# Designing a binder for a crystallin-fold surface: a residue-by-residue account

The target was a beta/gamma crystallin "Greek key" domain-containing protein from Pelobatoidea, a group of frogs. Both the structures and the binding outcomes below were computed; none was measured.

The site poses a mixed chemical problem. Strand residues S16 to L19 lead into an acidic loop, D20 to D25, followed by a short helix, R27 to A29, and a loop with G30, F31 and Y34. A binder must therefore cover small greasy patches (L19, A21, L28, A29), answer several aspartates and one arginine, and satisfy exposed backbone.

Target sequence: MSGIELFSERDFKGDSVSLDADTADLRLAGFDNYTKSMRITGDPWVVFAEVSYKGEFKAYKEGDYASIPSFENKISSVRVVKGGLSDPEITVYEHVNYGGRAVTLKKNAEDLRTYGFDKMISSHKVSRGGWILYENTHYQGNKMLALAGDQVPNYVPLGWNDKVSSIKLISALAANE

The starting binder was a 77-residue helical miniprotein. Helix 2 supplied R41, Y42 and I45; helix 3 supplied K53, M54, R57, N61 and M65; the loop between them ran close to the target strand.

Starting binder sequence: QIEIFRDEGRQEALEEFSEIAREFLSHRFFRNPERQQELNRYFSIVRKQKNAKMLRRAIDNLLEMAQEEEDEFRREN

Here is the predicted structure of the unmutated complex.
């Protein structure tokens, strides 16, 4: 069973809250910008600096984090990577609403020209793992997070239509790092 | 002995929270099914808090959000 437990003090002390699913607004749980340590069980989690899964983000594997450098008192929302990081798979589509040609990736793609898909993506579905889509080749420029279960039918209102040039698997920190 | 003293404030805060949560769910701004499902999940998380302090933080946050919504409605009407 996957979960994240947030603590208000380092070393798993103080107040705590346990979460078992994506949580967009930690204010509603009384824990916005209030976390100094955490425990992750099962699947990895991504923490975000702003509510609604916005702002700076960082991924963490299962483990006990007695402190969280760079994110102490900054966590406002969290997402679980359901099914973990193994066997990653994302399908990207040429047109909105999953139309046109499609490319299914199972590993990093540092230059989508190799697939004839540079700056052509208008929608995507993520079946497994965690992915970062980048505006420029070689994982440079603006980026967008995509996690298992995501279905994004139209990049146009997001400002991402026909802009993606590379796609990378997320990296997650381990407690012993 | 220590356990006896722990429970008095928590139960009172839990009852107060439950009352406020119930009012939130009946408000028409929150009757959207997806919104209600999200709010009910948060309320379940809050009800599991181990002490009165955390329950009161959640109560305060809900009251502030309710006041902001009410203030915004009055300014527009």
């Amino acid at each position: 069973m996957s979960g994240i437990e947030l603590f208000s003090e380092r070393d798993f002390k103080g107040d705590s809250v346990s979460l078992d699913a994506d949580t967009a607004d930690l204010r509603l749980a009384g824990f916005d910008n209030y976390t100094k340590s955490m425990r992750i069980t099962g699947d990895p989690w991504v923490v975000f600096a702003e509510v609604s899964y916005k702002g700076e983000f960082k991924a963490y594997k299962e483990g006990d984090y007695a402190s969280i450098p760079s994110f102490e008192n900054k966590i406002s929302s969290v997402r679980v990577v359901k099914g973990g990081l193994s066997d990653p798979e994302i399908t990207v589509y040429e047109h909105v609403n999953y139309g046109g040609r499609a490319v299914t990736l199972k590993k990093n793609a540092e230059d989508l020209r190799t697939y004839g898909f540079d700056k052509m993506i208008s929608s995507h579905k993520v079946s497994r793992g965690g992915w970062i889509l980048y505006e420029n080749t070689h994982y440079q420029g603006n980026k967008m997070l995509a996690l298992a279960g995501d279905q994004v039918p139209n990049y146009v209102p997001l400002g991402w239509n026909d802009k993606v040039s590379s796609i990378k698997l997320i990296s997650a920190l381990a407690a012993n790092e | 002995q220590i356990e006896i003293f722990r429970d008095e404030g928590r139960q009172e805060a839990l009852e107060e929270f439950s009352e406020i949560a119930r009012e939130f769910l009946s408000h028409r701004f929150f009757r959207n099914p997806e919104r209600q499902q999200e709010l009910n999940r948060y309320f379940s998380i809050v009800r599991k808090q181990k002490n009165a302090k955390m329950l009161r933080r959640a109560i305060d946050n809900l009251l502030e959000m309710a006041q902001e919504e009410e203030d915004e409605f009055r300014r527009e009407n």

## 1. Positions 53, 54 and 61

This variant combined three helix 3 edits: K to A at position 53, M to Y at position 54 and N to T at position 61. Predicted binding was reduced, so the incumbent stayed. In the incumbent, K53 formed a salt bridge with target D15 and a hydrogen bond with Y34, M54 covered D15, G30 and F31, and the N61 side chain bonded to the backbone of R27. The variant gave no reliable pose, so its new contacts are unknown. Loss of the charge opposite D15 may have contributed, but the three edits cannot be separated.

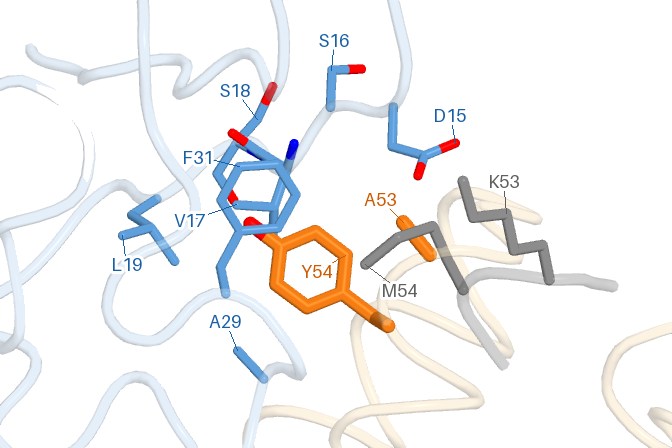
Close-up of K53A and M54Y, with the variant laid onto the earlier design's pose: old side chains gray, new ones orange, and target residues D15, S16, V17, S18, L19, A29 and F31 blue. The close-ups each come from a single predicted structure, whose polar contacts are dashed; a bond that most other predictions lack is treated as absent in the text.

## 2. Positions 50 and 65

The edits were K to Q at position 50, in the loop, and M to A at position 65, late in helix 3. Predicted binding was essentially unchanged, and the incumbent was kept. K50 had only grazed target E5 and S16, and Q50 held no lasting contact. M65 had rested against L28; the much smaller A65 made only slight contact with L28 and R27. Elsewhere, binder E68 gained a salt bridge with target R27, which may have offset the lost greasy contact.

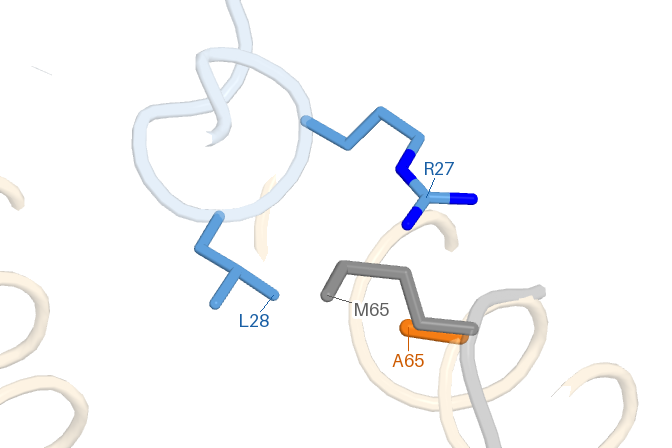
Close-up of M65A, with the old binder laid onto the new pose and target residues R27 and L28 drawn.

## 3. Positions 57 and 61

Two polar helix 3 residues became greasy: R to M at position 57 and N to L at position 61. The variant was predicted to bind more weakly, and neither edit was carried forward. The R57 side chain had bonded to the backbone of target G30 and lain against Y34, while N61 had bonded to the backbone of R27. The modelled complex was too uncertain to show what replaced these contacts. Neither new side chain can hydrogen-bond, a plausible reason for the loss, though the pair was tested only together.

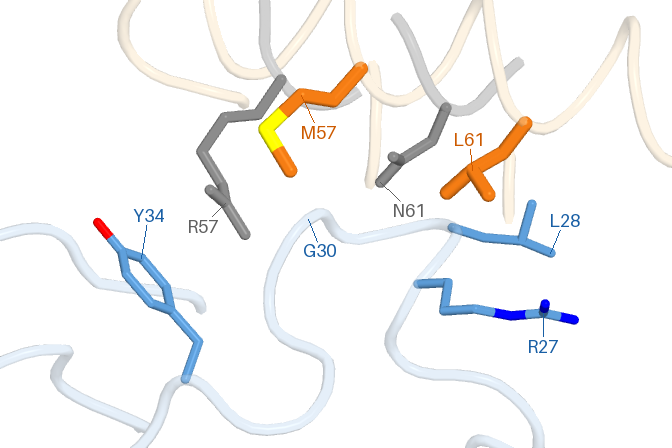
Close-up of R57M and N61L, with target residues R27, L28, G30 and Y34 drawn.

## 4. Positions 42, 49 and 57

Here Y became R at position 42 in helix 2, Q became N at position 49 in the loop, and R became A at position 57 in helix 3. The predicted effect was negative; the incumbent remained in place. Y42 had covered T23, D25 and L28 while its side chain bonded to the backbone of A24 and D25. Q49 had made only light contact with S16, V17 and A29, and R57 had held G30 and Y34. No trustworthy pose emerged. Losing the aromatic ring at 42 and the long polar chain at 57 may both have mattered, but the test does not divide the blame.

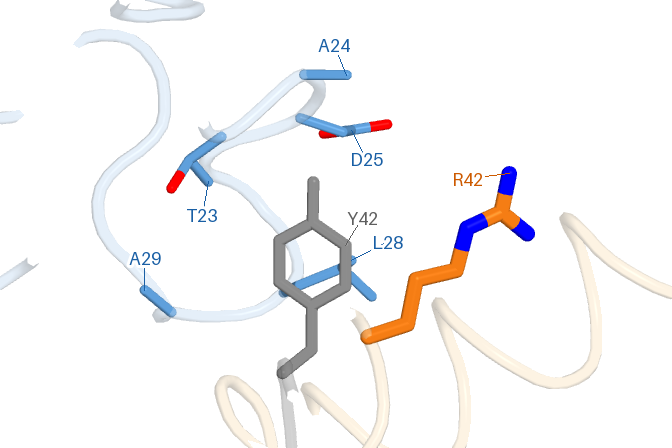
Close-up of Y42R, with target residues T23, A24, D25, L28 and A29 drawn.

## 5. Positions 45 and 51

This variant carried I to A at position 45 in helix 2 and N to D at position 51 in the loop. Predicted binding was reduced, and both edits were dropped. I45 had nestled against target L19, and N51 had skimmed D15. The new arrangement could not be modelled with confidence. Alanine offers less greasy surface to L19, and aspartate places a negative charge near another one; either could have hurt, and this variant alone does not say which.

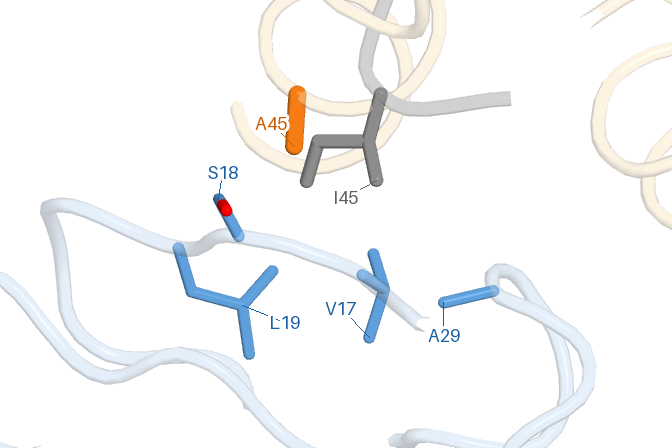
Close-up of I45A, with target residues V17, S18, L19 and A29 drawn.

## 6. Position 45 alone

The same I to A edit at position 45 was then made by itself. It too was predicted to bind more weakly than the incumbent, which was retained. The only steady contact directly at stake was that between I45 and target L19, and once more no dependable pose was returned. This isolates the edit: shrinking position 45 was enough to lower predicted binding, probably because less greasy surface was left to cover L19.

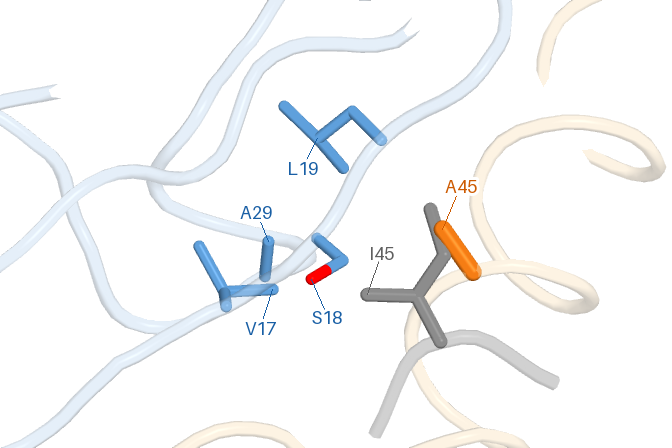
Close-up of the single edit I45A, with target residues V17, S18, L19 and A29 drawn.

## 7. Position 54 alone

A single helix 3 edit changed M to R at position 54. The predicted effect was negative, leaving the incumbent as it was. M54 had lain across target D15, G30 and F31. An arginine might seem suited to D15, yet the prediction settled on no clear pose. A likely reason is that a charged side chain is a poor substitute for a greasy one beside F31.

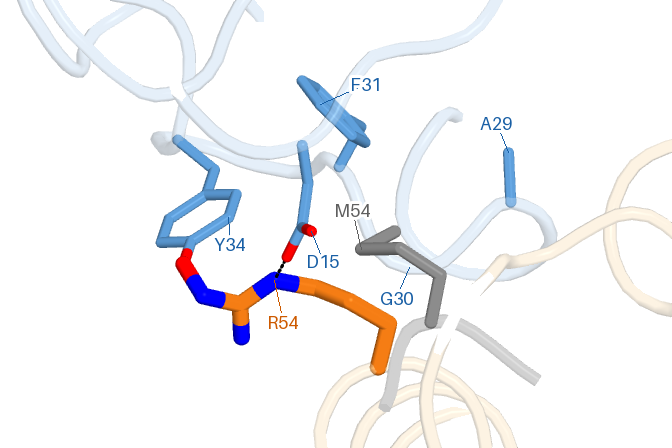
Close-up of M54R, with target residues D15, A29, G30, F31 and Y34 drawn.

## 8. Positions 41 and 44

Two helix 2 edits were paired: R to Y at position 41 and S to K at position 44. Predicted binding was improved, and this variant became the incumbent. The R41 side chain had bonded to the backbone of target A21 and D22 and to T23, while also touching A21. Y41 kept its place against A21 but bonded to D20 and to the backbone of D20 and A21. S44 had made no steady contact; K44 now came lightly up to D20. The added positive charge near an aspartate may have helped, but the two edits were not tested apart.

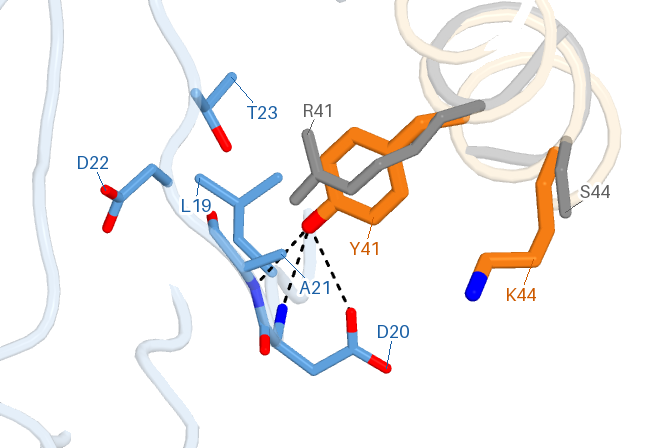
Close-up of R41Y and S44K, with target residues L19, D20, A21, D22 and T23 drawn.

## 9. Position 65 alone

M was changed to F at position 65 in helix 3. Predicted binding was about the same, so the incumbent, with M65, was kept. Both side chains covered target L28, which fits a greasy-for-greasy exchange. Farther away, Y41 gave up its bonds to D20 and to that residue's backbone and gained one to T23, with no clear net effect.

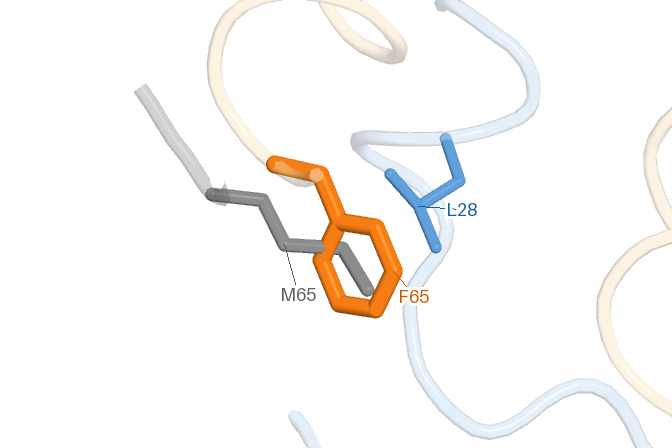
Close-up of M65F, with target residue L28 drawn.

## 10. Positions 45 and 46

Neighbouring helix 2 residues changed together: I to T at position 45 and V to I at position 46. The variant was predicted to bind more weakly, and the incumbent was left unaltered. I45 had rested on target L19, whereas V46 had only brushed L28 and A29. No firm pose was available for comparison. Threonine's polar hydroxyl probably suits L19 less well than a wholly greasy side chain, although a contribution from position 46 cannot be excluded.

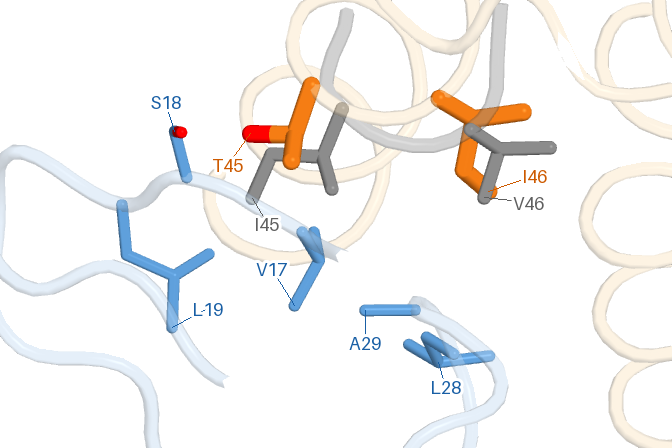
Close-up of I45T and V46I, with target residues V17, S18, L19, L28 and A29 drawn.

## 11. Positions 38 and 41

In helix 2, E became V at position 38 and Y became R at position 41, restoring the starting residue at 41. Predicted binding was greatly reduced, and neither edit was carried forward. E38 had been only on the fringe of target A24. Y41 had bonded to D20 and to the backbone of D20 and A21 while covering A21. The variant's pose was unreliable, so the contacts do not explain the size of the drop. Since R41 had served in the starting design, the return to arginine is not an obvious sole cause.

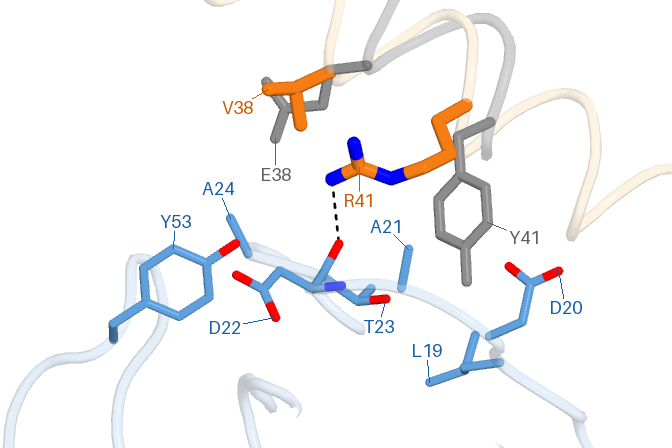
Close-up of E38V and Y41R, with target residues L19, D20, A21, D22, T23, A24 and Y53 drawn.

## 12. Positions 42 and 54

This variant joined Y to V at position 42 in helix 2 with M to K at position 54 in helix 3. The predicted effect was strongly negative, and the incumbent stood. Y42 had covered T23, D25 and L28 and bonded through its side chain to the backbone of A24 and D25; M54 had touched D15, G30, F31 and Y34. No new pose could be trusted. Valine lacks tyrosine's ring and hydroxyl, and lysine puts a charge where a greasy chain had been, so both edits plausibly cost binding.

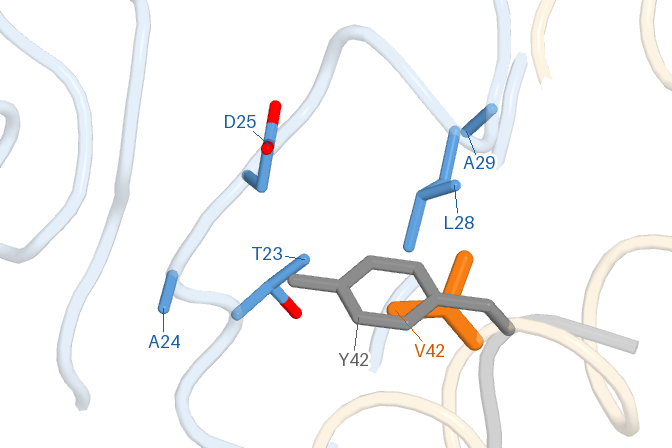
Close-up of Y42V, with target residues T23, A24, D25, L28 and A29 drawn.

## 13. Positions 45 and 49

Phenylalanine was introduced twice: I to F at position 45 in helix 2 and Q to F at position 49 in the loop. Predicted binding fell sharply, and the incumbent was retained. I45 had sat against target L19, and Q49 had lightly touched S16, V17 and A29. The model left the new contacts unresolved. Phenylalanine is greasy but larger than either original residue, so crowding is a reasonable suspicion; which position suffered is unknown.

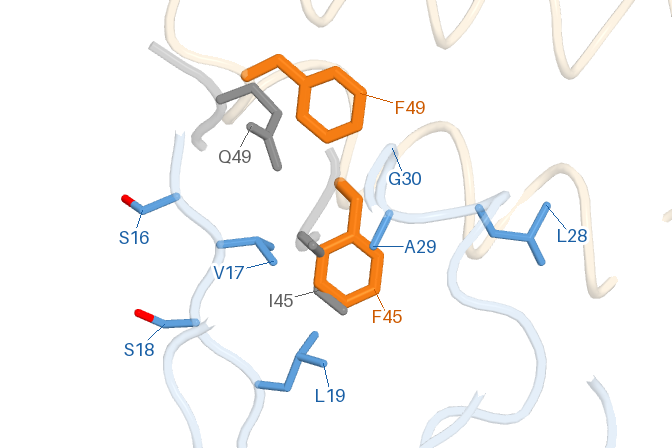
Close-up of I45F and Q49F, with target residues S16, V17, S18, L19, L28, A29 and G30 drawn.

## 14. Positions 45 and 65

The edits were I to S at position 45 in helix 2 and M to Y at position 65 in helix 3. The variant was predicted to bind far more weakly, and the incumbent was unchanged. I45 had covered target L19 and M65 had covered L28; the new pose was too uncertain to trace either contact. Serine is small and polar, a poor match for L19, which may account for part of the loss. The effect of Y65 remains unseparated.

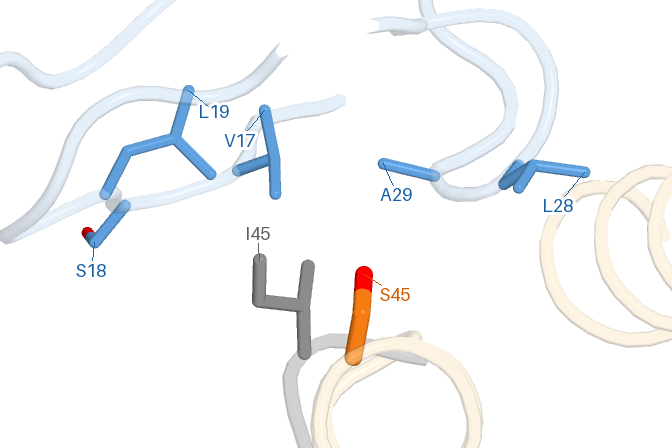
Close-up of I45S, with target residues V17, S18, L19, L28 and A29 drawn.

## 15. Positions 45, 53 and 65

Three edits came together: I to V at position 45 in helix 2, and K to R at position 53 and M to F at position 65 in helix 3. Predicted binding was improved, and all three entered the new incumbent. V45 still covered target L19, and F65 still covered L28. K53 had no steady contact in the previous incumbent, but R53 formed a salt bridge with D15. Q49 gained a side-chain bond to the backbone of S16, and Y41 exchanged its bond to D20 for one to T23, while M54 let go of G30. The new charge pair at D15 may have helped, though credit belongs to the set.

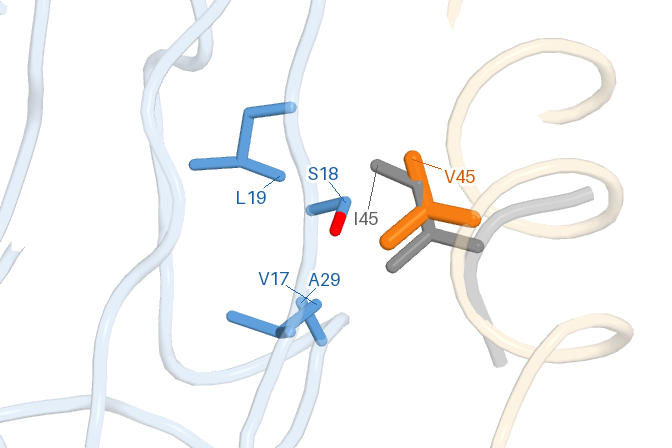
Close-up of I45V, with target residues V17, S18, L19 and A29 drawn.

## 16. Positions 49, 57 and 61

This variant changed Q to A at position 49 in the loop, and R to K at position 57 and N to S at position 61 in helix 3. Predicted binding was roughly level with the incumbent, which was kept. A49 lost the bond to the backbone of target S16. K57 stayed against Y34 but lost the bond to the backbone of G30 and its contact with that residue. S61 gave up N61's bond to the backbone of R27, keeping only slight contact with R27 and G30. M54 regained G30 but released Y34. These contacts do not explain why so many losses cost so little.

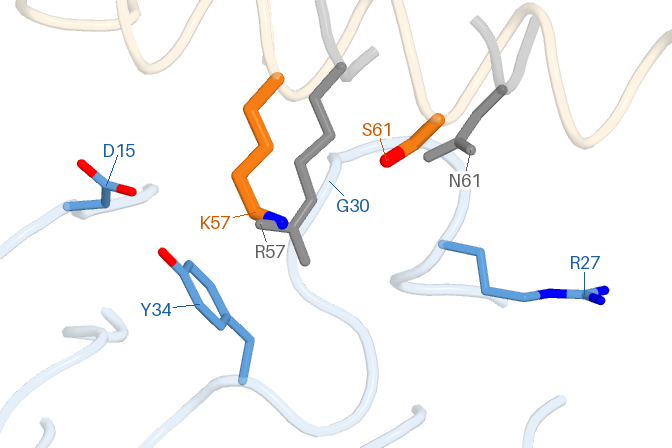
Close-up of R57K and N61S, with target residues D15, R27, G30 and Y34 drawn.

## 17. Position 61 alone

N was changed to G at position 61 in helix 3. Predicted binding was greatly improved, and the variant became the incumbent. N61 had touched target R27 and bonded to its backbone; G61 made only faint contact with R27 and L28. Around it, however, A58 now covered A29, L62 covered L28, and E64 formed a salt bridge with R27. Removing a side chain may have let neighbouring residues settle closer to the target.

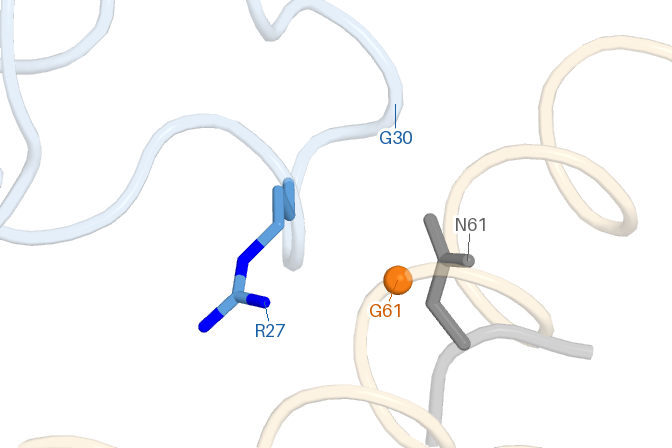
Close-up of N61G, with target residues R27 and G30 drawn.

## 18. Positions 58 and 64

The last variant paired A to Q at position 58 with E to D at position 64, both in helix 3. Predicted binding was much reduced, and neither edit was kept. Q58 still touched target A29 and added a side-chain bond to the backbone of L28. D64, one carbon shorter than E64, lost the salt bridge with R27 and only skimmed that residue, a likely part of the cost. Y41 also lost T23 while regaining bonds at D20. The larger side chain at 58 may have contributed as well.

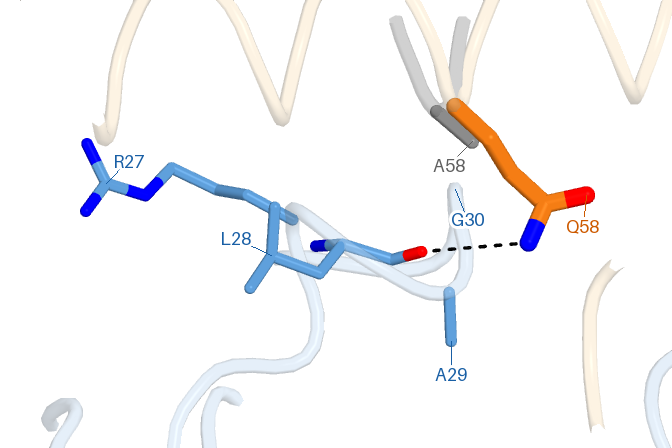
Close-up of A58Q, with target residues R27, L28, A29 and G30 drawn.

The overall best was therefore the variant from trial 17, carrying R41Y, S44K, I45V, K53R, N61G and M65F. It was predicted to bind far more tightly than the starting design.

Final binder sequence: QIEIFRDEGRQEALEEFSEIAREFLSHRFFRNPERQQELNYYFKVVRKQKNARMLRRAIDGLLEFAQEEEDEFRREN

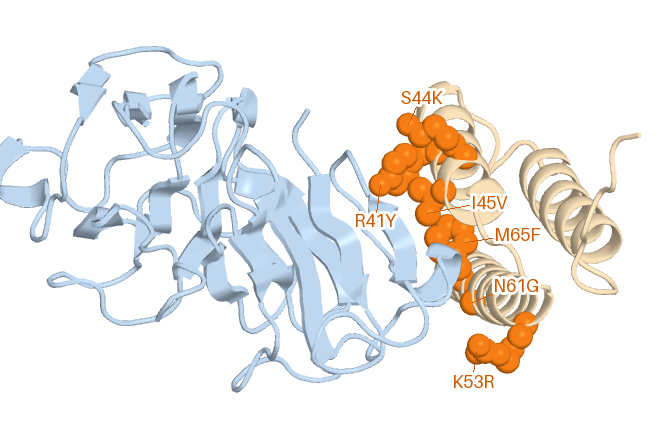
The whole final complex, with the target pale blue, the binder pale orange, and the side chains that differ from the start shown as orange spheres.

## What this target wants from a binder

The predictions favor greasy side chains of fitted size over the target's small greasy patches. Position 45, facing L19, is the clearest case: isoleucine and valine served, while alanine failed even alone. Threonine, serine and phenylalanine appeared only in losing combinations. At 65, facing L28, methionine, alanine and phenylalanine were nearly interchangeable when tested without a change at 45. Position 54 favored methionine beside F31; arginine failed alone, and tyrosine and lysine failed in company.

Charge helps where it has a partner. In the final model, K44 pairs with D20, R53 with D15, and E64 and E68 with R27. Shortening E64 is best avoided, though that test also changed A58.

On helix 2, Y42 combines ring contact with bonds to the backbone of A24 and D25, and both replacements lost within combinations. Tyrosine at 41 is favored, but never in isolation. At 57, arginine or lysine looks safer than methionine or alanine, again only from combined edits.

Finally, a hydrogen bond is not automatically worth its space. Glycine at 61 gave up asparagine's bond and produced a large predicted gain by itself, while threonine and leucine there were in losing sets. Small residues at 61 and 58 appear to let helix 3 sit close to R27, L28 and A29. Glycine can loosen helices, so this lesson belongs to this position, not to helices in general.